Substitutions in a nanobody against a double zinc ribbon protein

Our target was a bacterial double zinc ribbon domain-containing protein.

Target sequence: MRLNSEGIRRDELAFTLRNRYKVQSARRIDACLLCRRPHVNEAALCDVCYSTLEGEELELATCWLRGTAP

Starting nanobody, numbered sequentially along the chain like the target: EVQLVESGGGVVQPGRSLRLSCAASGFLLRYNRMSWVRQAPGKGLEWIGDITFDGITNYNPSLKSLVTISRDDSTNTLYLQMNSLRAEDTAIYYCAKSLFVGGIRFTLWGKGTLVTVSS

The structures and outcomes were all computed rather than measured, so take every effect on binding as a prediction.

Step 1. Leu99Lys, in the binder's CDR3, was predicted to weaken binding to the target. The leucine had rested against target Arg27, Asn41 and Glu42, whereas the lysine variant could not be placed reliably. A positive charge so close to that arginine may have been unwelcome. The starting design remained the reference, our best design so far.

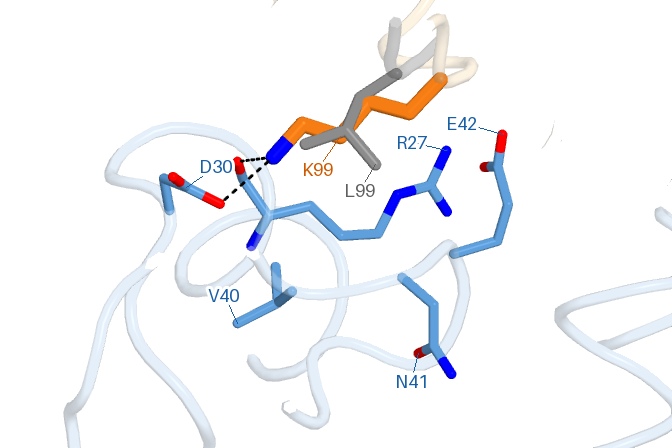
Leu99Lys beside target Arg27, Asn41 and Glu42, with the old side chain in gray, the new one in orange and target residues in blue. These views use one predicted model apiece and draw its polar contacts as dashes; the text counts only contacts that most of the models share.

Step 2. Following Thr107Lys in CDR3, the modeled complex was about equally stable. The threonine had leaned on target Asp30, while the lysine only grazed target Arg27 and Arg28. Elsewhere, binder Leu28 gained packing against target Asp47 and binder Asp54 formed a salt bridge with target Arg66, but binder Lys97 lost its packing against target His39. These changes may have cancelled out, and the reference stayed.

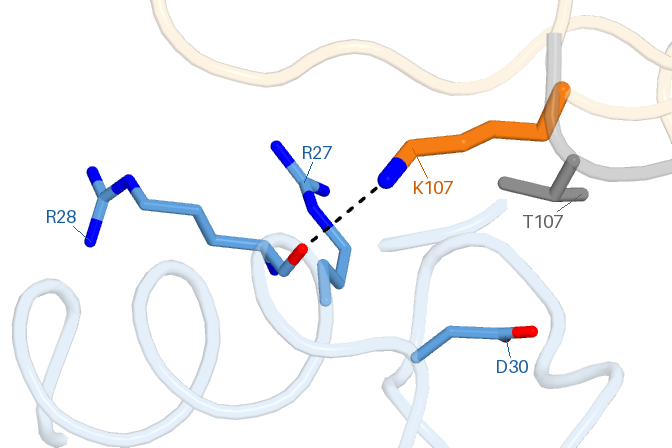
Thr107Lys with target Arg27, Arg28 and Asp30.

Step 3. When the binder took on Leu99Gly and Val101Leu in CDR3, its predicted engagement with the target was impaired. Binder Leu99 and Val101 had both touched target Arg27, with the valine also reaching target Arg28, and the variant had no dependable binding arrangement. Glycine removes a side chain and loosens a loop, a plausible cost, although this step did not separate the substitutions. Neither was kept.

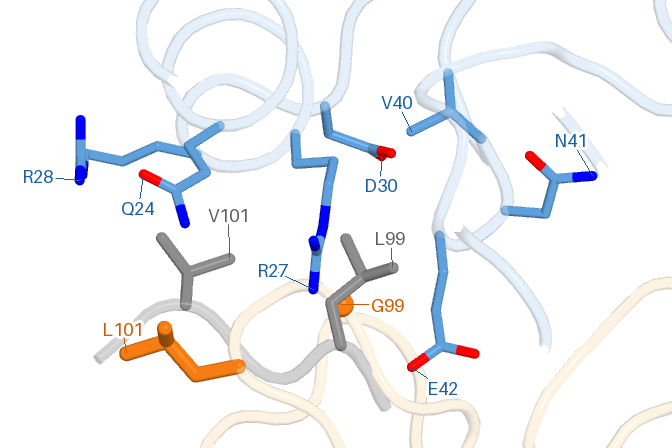
Leu99Gly and Val101Leu among target Gln24, Arg27, Arg28, Asn41 and Glu42.

Step 4. Our model suggested that Lys97Thr with Leu108Ile, both in CDR3, hindered recognition of the target. The lysine had lain against target His39 and hydrogen-bonded to the backbone of target Val40, while the leucine only brushed that histidine. The new contacts were uncertain. Threonine may have been too short to replace lysine, but either substitution could have contributed, and both were dropped.

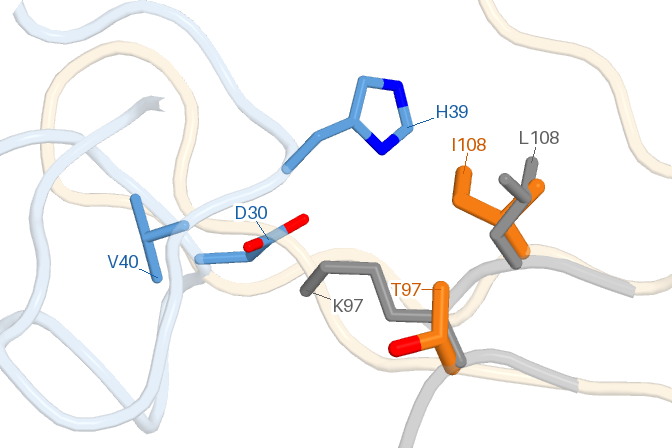
Lys97Thr and Leu108Ile overlaid on the earlier pose, near target Asp30, His39 and Val40.

Step 5. Variant Phe100Tyr behaved in the prediction as a binder roughly equivalent to the reference. This CDR3 residue kept its backbone hydrogen bond to target Arg27 and lost the one to target Glu42, while binder Phe53 gained contact with target Thr62. The added hydroxyl seemed to offer no net advantage, and phenylalanine stayed.

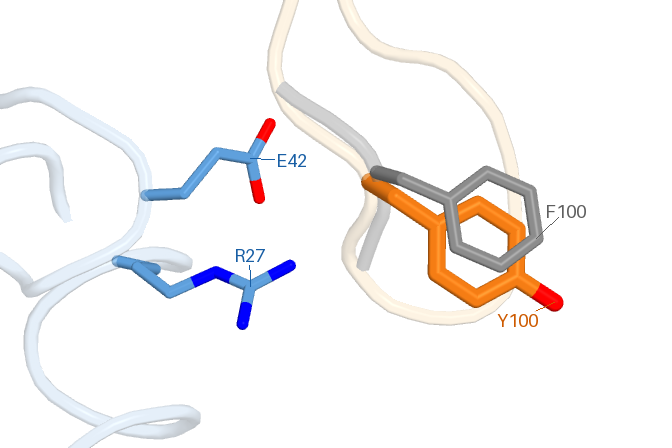
Phe100Tyr with target Arg27 and Glu42.

Step 6. Introducing Leu99Arg and Arg105Glu into CDR3 lowered the binder's predicted affinity. Binder Arg105 had hydrogen-bonded to the backbone of target Arg28, and Leu99 of the binder had sat against target Arg27. No trustworthy placement emerged, and the pair was discarded. As in step 1, a positive residue at 99 may have been repelled, though the charge reversal at 105 could also have mattered.

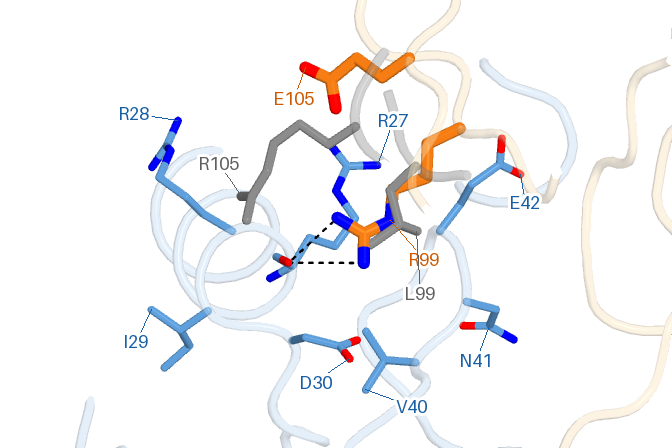
Leu99Arg and Arg105Glu near target Arg27, Arg28, Asp30 and Glu42.

Step 7. Phe53Glu, in CDR2, weakened predicted binding and was not retained. The ring had lain against Leu65 and Arg66 on a target helix, and the variant's position was unresolved. Glutamate might pair with an arginine in principle, but losing nonpolar contact with the leucine and the arginine's carbon chain probably counted for more.

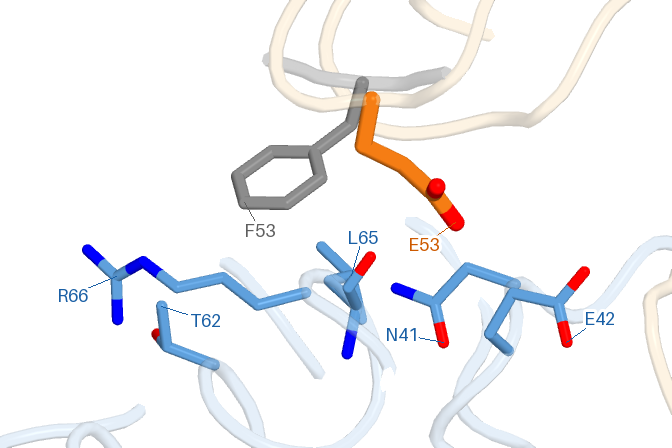
Phe53Glu superimposed on the earlier pose, with target Thr62, Leu65 and Arg66.

Step 8. Following Leu99Asp in CDR3, the modeled complex was more stable. Aspartate stayed against target Arg27 and added a salt bridge to it, despite lying near the like-charged target Glu42. Binder Arg33, Phe53 and Val101 gained contacts with target Glu42, Thr62 and Gln24, respectively, while binder Phe100 lost its backbone bond to that glutamate. Charge pairing with the arginine would fit this result and the earlier losses in variants carrying lysine, arginine or glycine here. This became the reference.

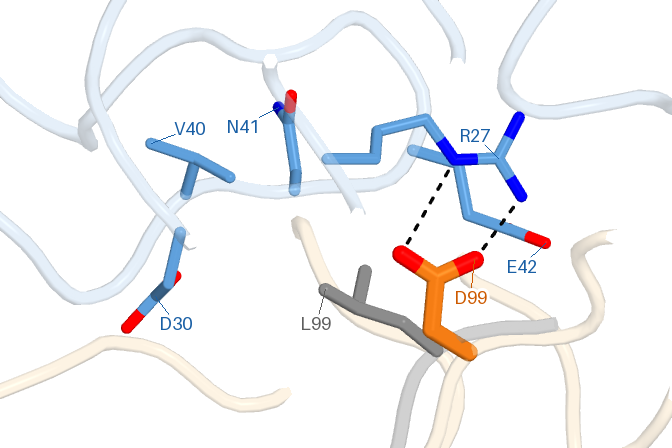
Leu99Asp beside target Arg27, Asn41 and Glu42.

Step 9. When the binder took on Tyr31Leu in CDR1 and Asp54Gly in CDR2, its expected engagement was severely impaired. The tyrosine had covered target Asp47 and Tyr50, whereas the aspartate scarcely reached target Arg66. The variant could not be positioned with confidence and was set aside. Losing the broad aromatic face was one possible cause, and added flexibility at 54 was another.

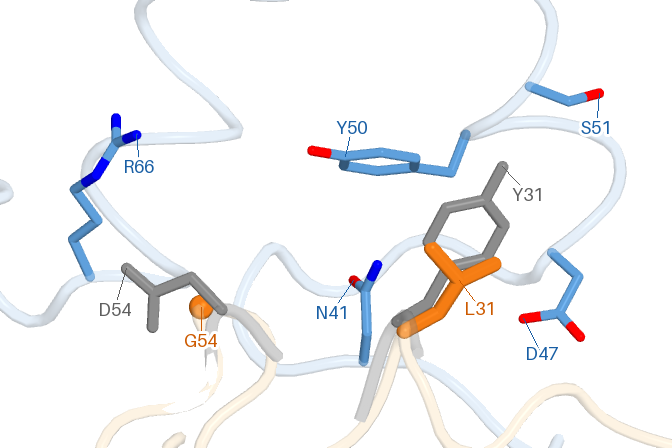
Tyr31Leu and Asp54Gly overlaid on the earlier pose, with target Asp47, Tyr50 and Arg66.

Step 10. Our model suggested that Asp54Gln alone hindered recognition of the target. The aspartate's glancing contact with target Arg66 hardly explained this, and the glutamine's contacts were uncertain. A negative charge can attract an arginine from some distance, so neutralizing it may have been the cost. Aspartate stayed.

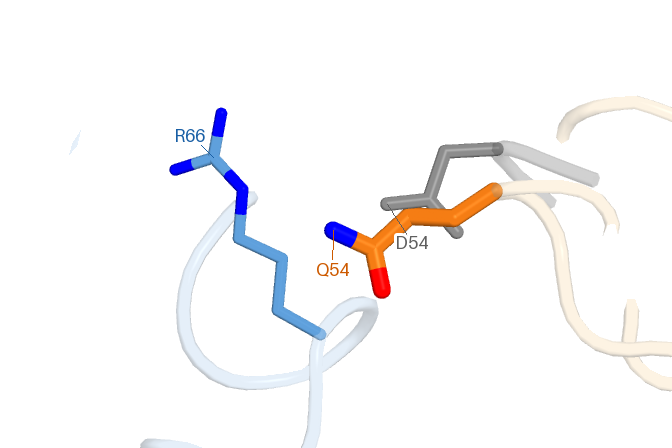
Asp54Gln beside target Arg66.

Step 11. The variant carrying Phe53Pro and Arg105Leu was predicted to be a badly compromised binder. It gave up the CDR2 ring that had met target Thr62, Leu65 and Arg66, along with the CDR3 arginine that had bonded to the backbone of target Arg28. Proline might also have distorted its loop. With no reliable structure and both changes made together, the causes could not be separated, and the reference stood.

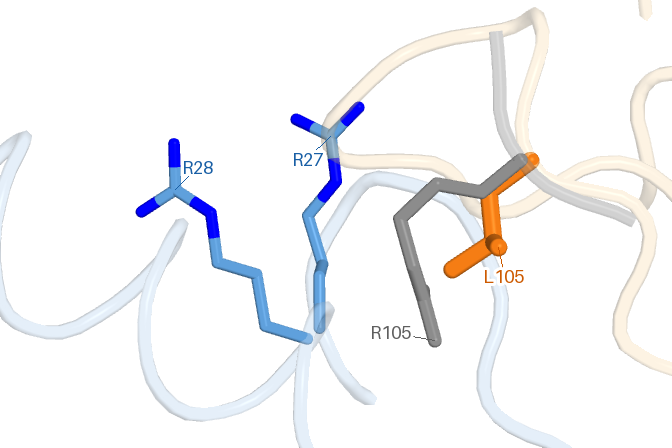
Arg105Leu laid over the earlier pose, beside target Arg27 and Arg28.

Step 12. Introducing Tyr31Arg and Phe53Met sharply lowered predicted affinity. Binder Tyr31 had faced target Asp47 and Tyr50, and binder Phe53 the helix around target Leu65. Flexible chains may have been poor replacements for these flat rings, even with arginine's potential to pair with aspartate. The variant found no clear placement and was dropped.

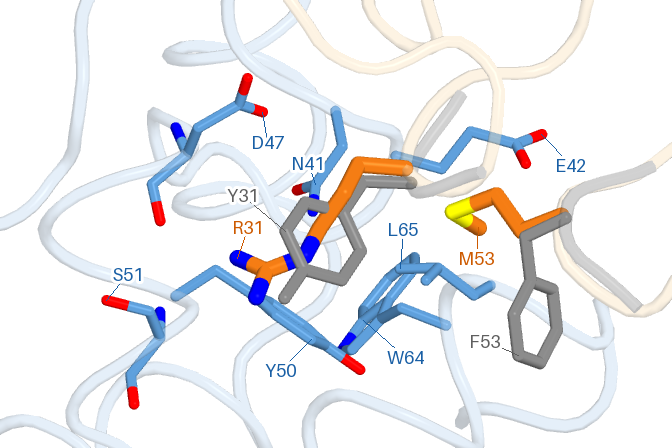
Tyr31Arg and Phe53Met overlaid on the earlier pose, with target Asp47, Tyr50, Trp64 and Leu65.

Step 13. Leu28His in CDR1, together with Val101Leu in CDR3, greatly strengthened predicted binding. Histidine kept the backbone hydrogen bond to target Asp47 and added packing and a further hydrogen bond, which a leucine side chain cannot supply. Binder Leu101 met target Gln24, Arg27 and Arg28, just as valine had. Binder Phe27 also settled against target Asp47, and binder Tyr31 gained a backbone bond to target Asn41. The new contacts clustered in CDR1, but neither substitution was tested alone. Both entered the reference, alongside Asp99.

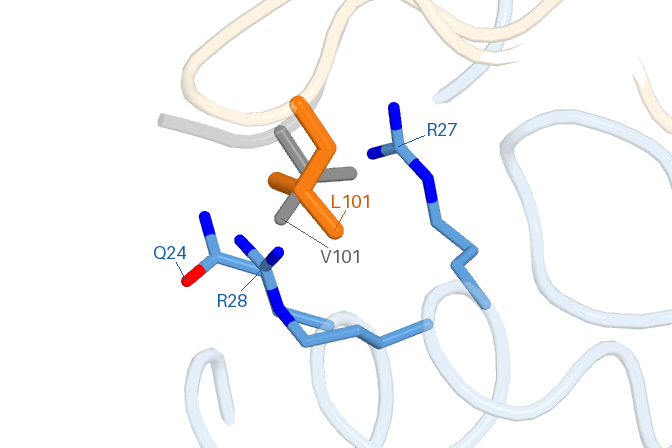
Val101Leu with target Gln24, Arg27 and Arg28.

Step 14. Following Tyr31His in CDR1 and Gly102Thr in CDR3, the modeled complex was much less stable. The tyrosine had contacted target Asn41, Asp47 and Tyr50, while the glycine had no consistent partner. The new geometry was uncertain. A smaller, more polar ring may have fitted poorly, or threonine may have restricted a bend in CDR3. The reference was unchanged.

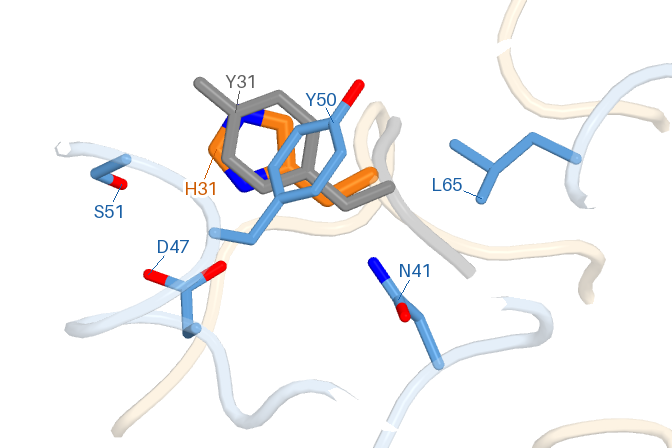
Tyr31His near target Asn41, Asp47 and Tyr50.

Step 15. When the binder took on Tyr31Glu and Arg105Gln, its predicted engagement was heavily impaired, and no convincing arrangement remained. Binder Arg105 had by now been sitting near the like-charged target Arg28, so glutamine might have eased a repulsion. Glutamate at 31, however, removed the ring and could have brought negative charge toward target Asp47. The individual effects were unknown, and neither substitution went forward.

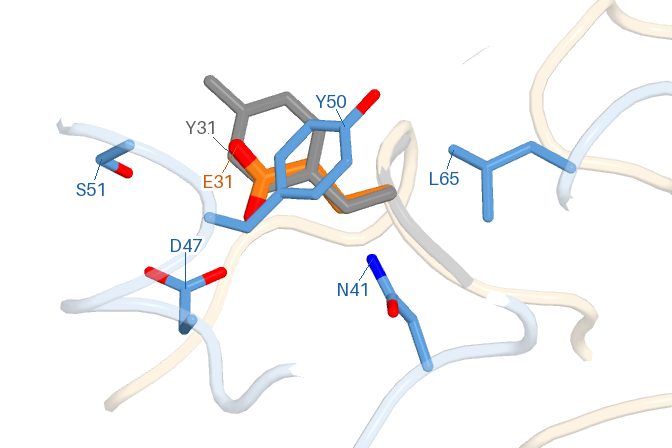
Tyr31Glu superimposed on the earlier pose, near target Asn41, Asp47 and Tyr50.

Step 16. Our model suggested that His28Leu with Leu101Ile hindered recognition of the target. Isoleucine still met target Gln24, Arg27 and Arg28. Leucine at 28 kept the packing and backbone bond to target Asp47 but lacked histidine's additional hydrogen bond, and the contacts that binder Phe27 and Tyr31 had gained in step 13 disappeared. This supported a role for histidine without excluding an effect of branching at 101. The reference held.

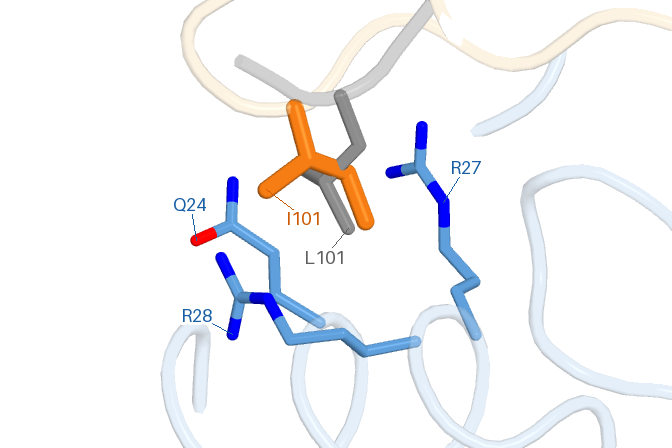
Leu101Ile with target Gln24, Arg27 and Arg28.

Step 17. The variant with Leu101Trp and Thr107Lys in CDR3 behaved as a severely compromised binder in the prediction. The leucine had fitted against target Gln24, Arg27 and Arg28, and the threonine against target Asp30, but their replacements could not be located reliably. Since Thr107Lys had been about neutral in step 2, albeit in an earlier design, tryptophan's bulk was the likelier cause. Both were discarded.

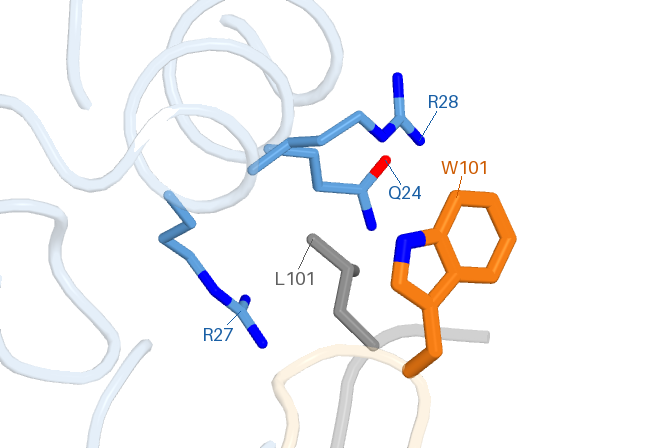
Leu101Trp with target Gln24, Arg27 and Arg28.

Step 18. Introducing Phe100Val into CDR3 greatly lowered predicted affinity and left the binding geometry unresolved. The phenylalanine had only skimmed target Arg27 in the reference, so direct contacts did not explain the loss. Because tyrosine had been tolerated earlier, an aromatic ring here may have supported the loop's shape. Phenylalanine was retained.

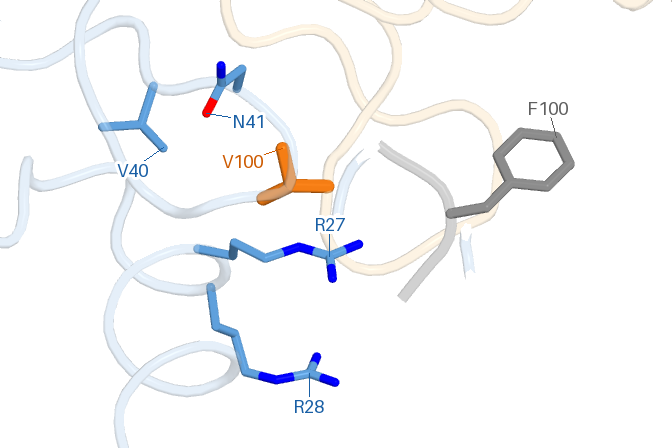
Phe100Val overlaid on the earlier pose, with target Arg27, Arg28, Val40 and Asn41.

Step 19. Tyr31Phe in CDR1, with Thr52Asn in CDR2, greatly strengthened predicted binding. Phenylalanine kept the backbone bond to target Asn41 and the contact with target Tyr50, but no longer lay against target Asp47. Asparagine lightly touched target Leu65 and Arg66, where threonine had made no steady contact, and binder Arg105 gained a hydrogen bond to the backbone of target Arg27. Keeping the ring without its hydroxyl may have suited this surface, but the contacts did not fully explain so large a gain or show which substitution produced it. Both entered the reference.

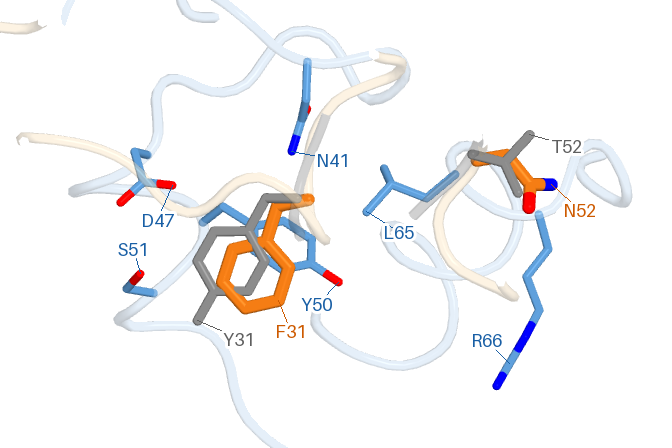
Tyr31Phe and Thr52Asn with target Asn41, Asp47, Tyr50, Leu65 and Arg66.

The best design overall came from step 19. It carried Leu28His, Tyr31Phe, Thr52Asn, Leu99Asp and Val101Leu, had a confidently modeled interface, and was predicted to bind far better than the start.

Final sequence: EVQLVESGGGVVQPGRSLRLSCAASGFHLRFNRMSWVRQAPGKGLEWIGDINFDGITNYNPSLKSLVTISRDDSTNTLYLQMNSLRAEDTAIYYCAKSDFLGGIRFTLWGKGTLVTVSS

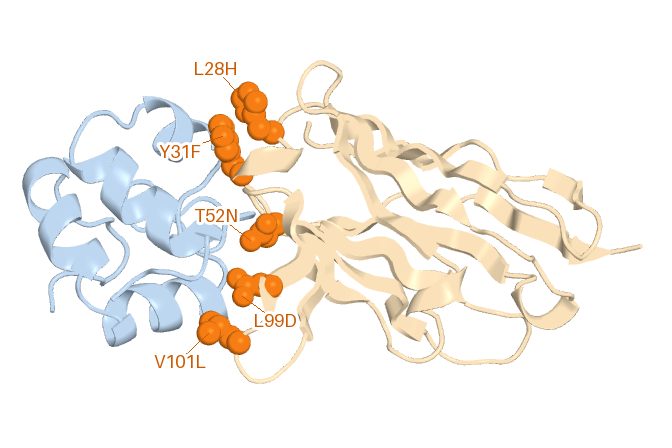
The whole final complex, with the target in pale blue, the binder in pale orange and the side chains that differ from the start as orange spheres.

So what did this target want from a binder? Around target Arg27, the predictions favored a short acidic side chain at binder position 99 for a salt bridge, and a medium-sized aliphatic one at 101, leucine in the best design, against target Gln24, Arg27 and Arg28. Between them, they favored an aromatic ring at 100, despite its scant direct contact.

At target Asp47 and Tyr50, the favored binder combined Phe27, a hydrogen-bonding His28 and Phe31, although the changes at 28 and 31 always came with partners, Asn52 in the case of Phe31. At the helix bearing target Leu65 and Arg66, the predictions favored an aromatic ring at binder 53 and an aspartate at 54, which ultimately formed a salt bridge with that arginine. Binder Val2 and Lys97 lay against target His39, binder Arg33 paired with target Glu42, and binder Lys97 and Arg105 hydrogen-bonded to the target's backbone.

The predictions argued against positive charge at binder 99, glutamate at 53, glutamine at 54 and valine at 100. With less certainty, because the evidence came from paired substitutions, they also discouraged glycine at 99, a very bulky residue at 101, shortening Lys97, and giving up the six-membered ring at 31.